# Fitting a minibinder to a helix and loop of a DUF5329 protein

One lysine stands out on our target, a DUF5329 domain-containing protein from Pseudoalteromonas. It projects from a helix into both acidic and hydrophobic side chains of a 94-residue minibinder. Every structure and binding effect described here is computed rather than measured.

Target: MKFYLVMFILLNATYSLKSIASTAAEIQHLLTFIEMSHCQYERNGSLHSAYDAKQHISKKYHYYQDDIESAEDFIRLTASKSSLSGKPYLIHCRNSKPTKSSEWLLLELKAFRKQKK

Starting binder: LLIYLVIYLIKYLEELFGGEYSDESGEELAKKRPKEFEKIKKEIDEILKKVEKSDVLKTLESAKKEARKLAKSFNENFSAEEKILIINYLKIKL

The predicted pose of the binder on its target:
Amino acid sequence: MKFYLVMFILLNATYSLKSIASTAAEIQHLLTFIEMSHCQYERNGSLHSAYDAKQHISKKYHYYQDDIESAEDFIRLTASKSSLSGKPYLIHCRNSKPTKSSEWLLLELKAFRKQKK
Amino acid sequence: LLIYLVIYLIKYLEELFGGEYSDESGEELAKKRPKEFEKIKKEIDEILKKVEKSDVLKTLESAKKEARKLAKSFNENFSAEEKILIINYLKIKL
């Protein structure tokens, strides 16, 4: 009886730590992906460098941190649209049509998860 | 045009504040003083709503003029710490 209770507690503890580390790893991957993209971020009609975009998204991350429980929450709250204008952020990469930042990051998240299977 | 008002408001506040703001200081202060930050957020939202409703923002030049007027008012009526919180919040909204 004691053995099963200890095993249950240990399994739940390791599962929770793995889930937290996975989400943090996914968010860090997306921040690095943004910074290293060599793409420009269109925000409120102005183009910003990948570095400036990463810095701004990081500011929003710290602001929304308590509301972020997944990498999808991170994308939705920090990297999708201006809260002032409601306009979506657009990403401008070489040889590509501008796309929504949210769609771009969700595709990268999916690829990252597939790689980690 | 409200977006341009906010962009220029940040610029003018940073000029008046003399470079005391950094992104790190704004984020740190907001975390340290959550009740003060919530008060600032409400005040700024209210002011921006009033400016938008007033229909004074008709051109880029009027947006710059209103932004400079607001920056001077904020500099006179808010403490150094409150100005840091204001700049931090305005940047988050963009």

That lysine, K59, shares its helix with target H56, K60, H62 and Y63, which face the binder's second, third and fifth helices. Target loops carrying N44, S82 through S85, and Y89 receive the binder's first helix and C-terminal end. Each step mutates the parent, meaning the best design so far.

## Around the target helix

We begin with A30K in the binder's second helix and F78Y in a loop, and the predicted loss is large. Neither original residue has a steady target contact, and the mutant cannot be placed reliably, so the contacts offer no explanation and neither mutation can be singled out.

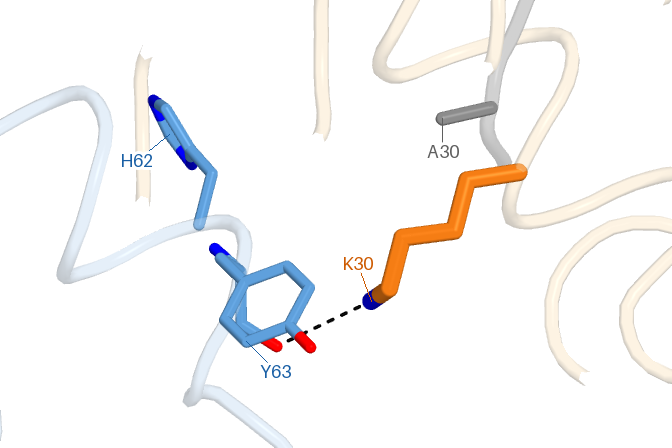
A30K is shown near target H62 and Y63, with the old side chain gray, the new one orange and target residues blue. These views use one predicted model apiece and draw its polar contacts as dashes; only those that persist from model to model count as bonds in the text.

I92T, in the fifth helix, is strongly disfavored by the calculation. The isoleucine lies against target K59 and Y63, whereas the threonine variant has no convincing bound arrangement. A hydroxyl is probably a poor neighbor for the lysine's hydrocarbon stem and the tyrosine ring.

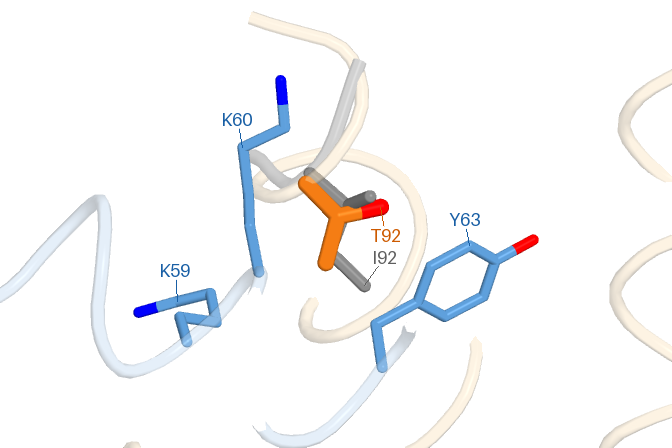
I92T is shown with target K59, K60 and Y63.

With A30R alone, the design is expected to be a weaker binder. The alanine has no lasting contact to lose, and the arginine variant's placement is too uncertain to reveal a cause.

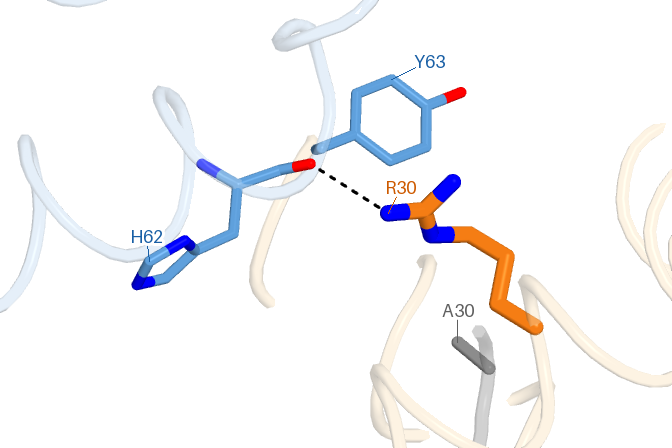
A30R is shown near target H62 and Y63.

Pairing L2V in the first helix with K41F in the third leaves the prediction about level. Valine still touches target L84, and phenylalanine rests on target Y63 without the lysine's hydrogen bond. The binder's own Y89 now meets Y63 while its F37 loses that contact. Binder D23 also stops packing against target K59, and binder E27 loses its hydrogen bond to target H62. These exchanges bring no net benefit, and the starting design remains the parent.

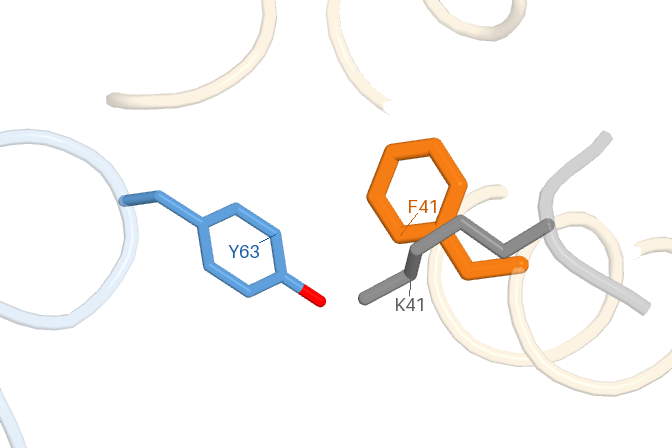
K41F is shown beside target Y63.

Next come N88Y and K91M in the fifth helix, for a predicted gain. Position 88 trades a hydrogen bond to target K59 for packing against target Y63. Methionine 91 retains the contact with K59 and the backbone hydrogen bond to target H56. Elsewhere, binder I92 reaches target K60, and binder E27 loses its salt bridge to K59. Aromatic packing may help, as may removing a positive charge beside the target lysine, but this step cannot separate them. Both mutations are carried forward.

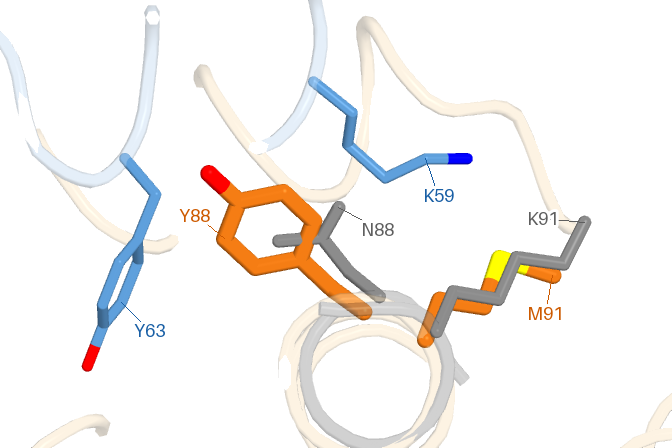
K91M and N88Y are shown with target K59 and Y63.

## The target loops and the binder's two ends

The calculation favors I3V in the first helix together with S25R in the second, and this variant becomes the parent. The smaller valine keeps target N44 and shifts from target S85 to L84, plausibly a better partner for a hydrophobic side chain. Position 25 has no steady contact before or after, though an indirect contribution remains possible.

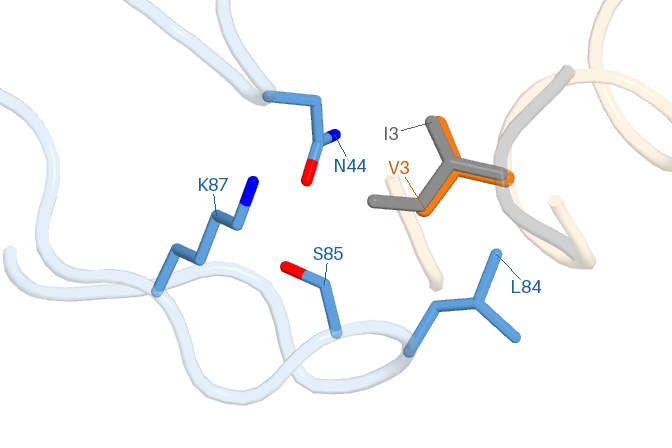
I3V is shown with target N44, L84, S85 and K87.

For K93H, at the end of the fifth helix, the predicted effect is strongly negative. The lysine lies along target L84 and is tied to S82, S83 and L84 by backbone hydrogen bonds. The histidine variant yields no trustworthy complex. Perhaps a short, rigid ring cannot match the flexible lysine's packing while keeping that backbone aligned.

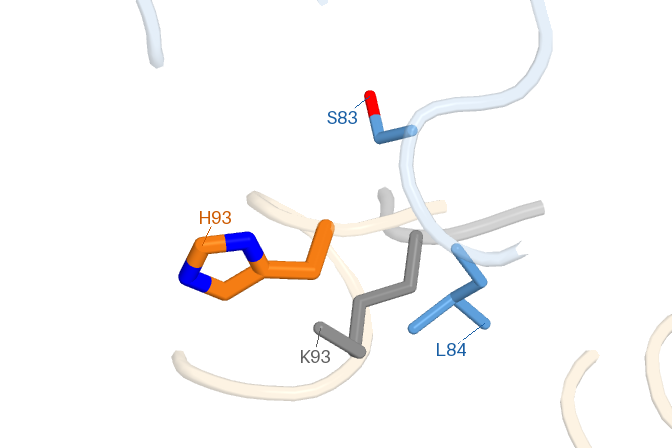
K93H is shown beside target S83 and L84.

One residue earlier, I92V makes little predicted difference and is not kept. Valine loses target K60 but holds K59 and Y63. Since valine and threonine are nearly the same shape, polarity is a likelier cause than size for the I92T result, although the parents differ.

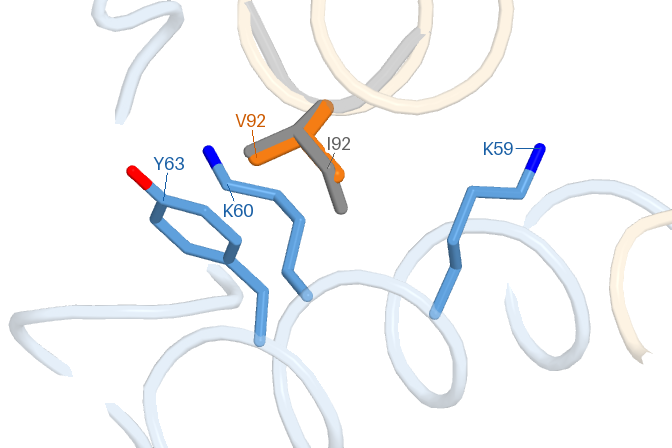
I92V is shown with target K59, K60 and Y63.

V3I and M91K restore two starting residues, at a predicted loss. Isoleucine 3 returns from target L84 to S85, keeping N44. Lysine 91 still touches target K59 but lacks the backbone hydrogen bond to H56. It made that bond in the starting design, so lysine itself does not forbid it. Either reversal could be responsible.

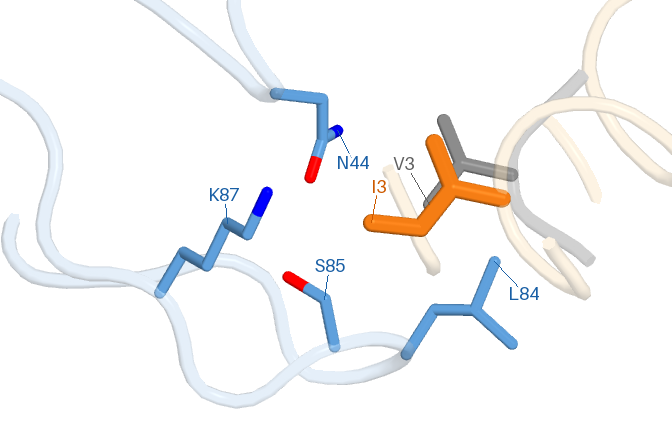
V3I is shown with target N44, L84, S85 and K87.

## The helical face and the scaffold behind it

G26A, in the second helix, is expected to give a stronger binder and joins the parent. Neither residue contacts the target steadily. Alanine generally suits a helix better than glycine, so it may stabilize the segment that presents binder D23 and E27.

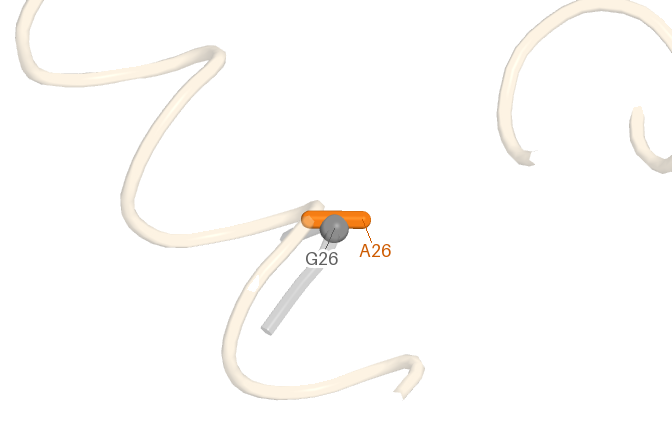
G26A is shown with no target residue close enough to draw.

Combining L85M and I92V in the fifth helix is about neutral in the calculation, so the parent stands. Position 85 has no persistent target partner either way, and valine 92 again gives up target K60 while keeping K59 and Y63.

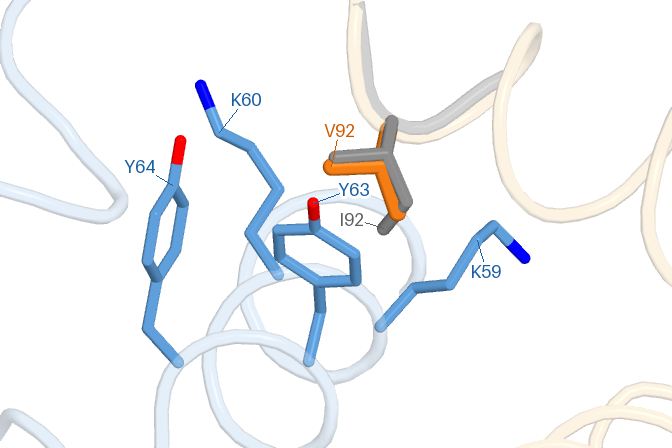
I92V is shown among target K59, K60, Y63 and Y64.

When I92V is paired with E27R in the second helix, the predicted effect is negative. Arginine still leans on target H62 but loses the glutamate's hydrogen bond, and valine again drops target K60. Because I92V is tolerated elsewhere, E27R is the likelier cause. The same bond vanished without net cost in the L2V and K41F step, so placing positive charge near the target's lysines may matter too.

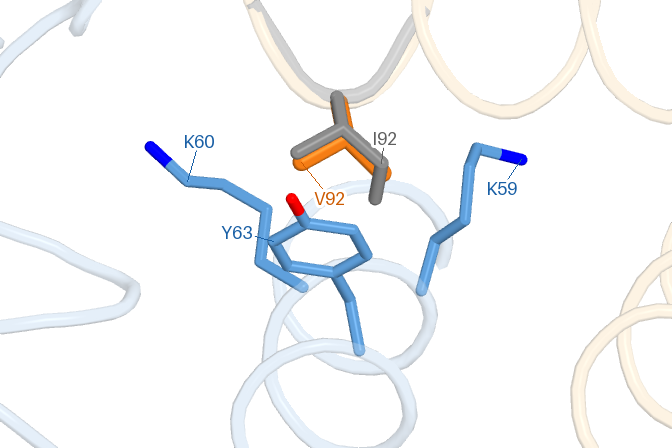
I92V is shown beside target K59, K60 and Y63.

D23E lengthens an acidic side chain of the second helix by one methylene, and is disfavored by the calculation. Glutamate still touches target K59 but lacks the aspartate's salt bridge. The charge is unchanged, which suggests that the carboxylate's position is what counts.

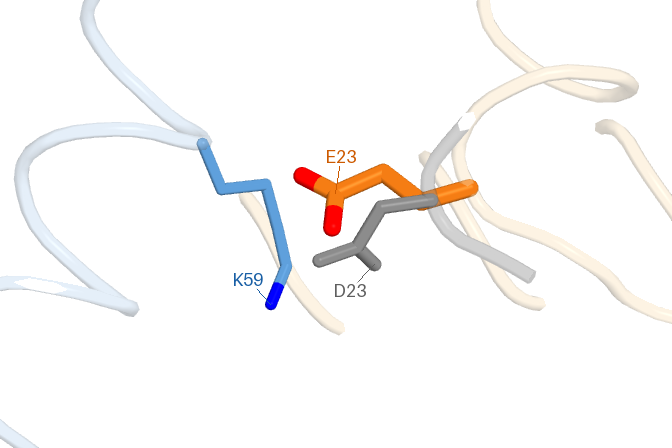
D23E is shown beside target K59.

F74L, in the fourth helix, leaves predicted binding essentially unchanged and is not adopted. Neither hydrophobic side chain engages the target steadily.

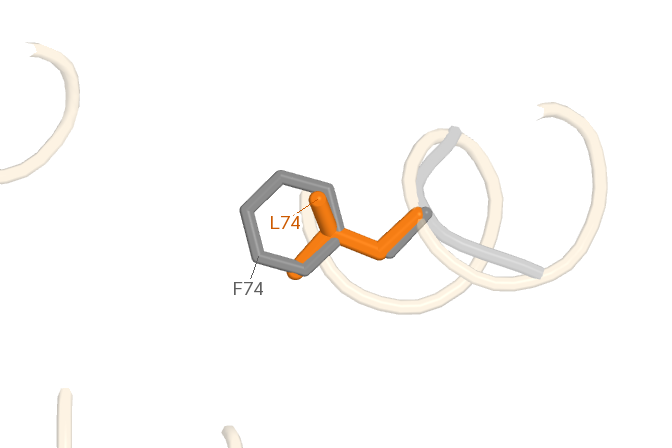
F74L is shown with no target residue within drawing range.

F17L in the first helix and A30R in the second together give no clear predicted gain or loss, and the parent stays. Position 17 makes no steady contact either way. Unlike alanine, arginine 30 hydrogen-bonds to the backbone of target H62 and lies against Y63. Its earlier predicted loss may therefore depend on context, whether the newer parent or F17L.

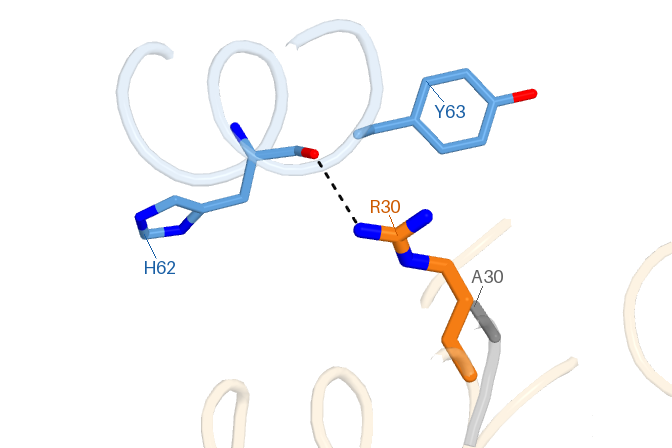
A30R is shown with target H62 and Y63.

I92V alone on this parent is about even in the calculation and is not retained. It keeps target K59 and Y63 and loses K60, a contact that appears dispensable.

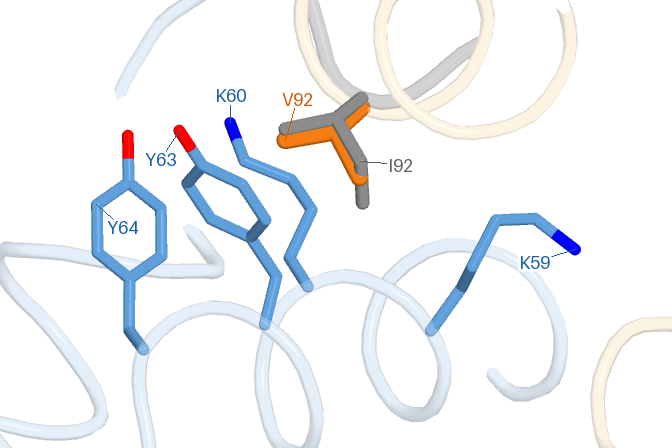
I92V is shown with target K59, K60, Y63 and Y64.

## The whole interface

The best design carries I3V, S25R, G26A, N88Y and K91M. It is expected to be a much stronger binder than the start, and its interface is modelled with confidence.

Final binder: LLVYLVIYLIKYLEELFGGEYSDERAEELAKKRPKEFEKIKKEIDEILKKVEKSDVLKTLESAKKEARKLAKSFNENFSAEEKILIIYYLMIKL

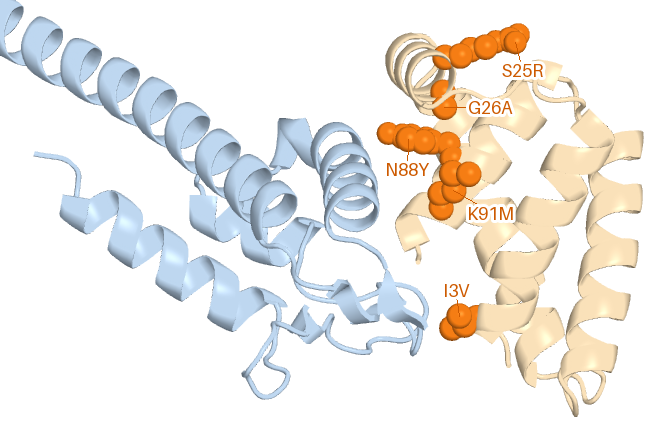
The final complex is shown with the target pale blue, the binder pale orange and side chains that differ from the start as orange spheres.

Against target K59 and Y63, the predictions favor an uncharged, largely hydrophobic binder surface: tyrosine at 88 together with methionine at 91, and isoleucine or valine at 92, where threonine is strongly disfavored. Binder F37 and K41 complete the surroundings of Y63. Alongside, the predictions prefer aspartate over glutamate at 23 to pair with target K59, glutamate over arginine at 27 to meet target H62, and a helix-friendly alanine at 26. A long basic residue at 30 brings no predicted benefit.

At the target loops, the favored design gathers binder L2, V3 and V6 around target L84, while binder K93 and L94 anchor the C-terminus through backbone hydrogen bonds to target N44, S82, S83, L84 and Y89. The predictions favor keeping the long, flexible lysine at 93 and avoiding histidine there.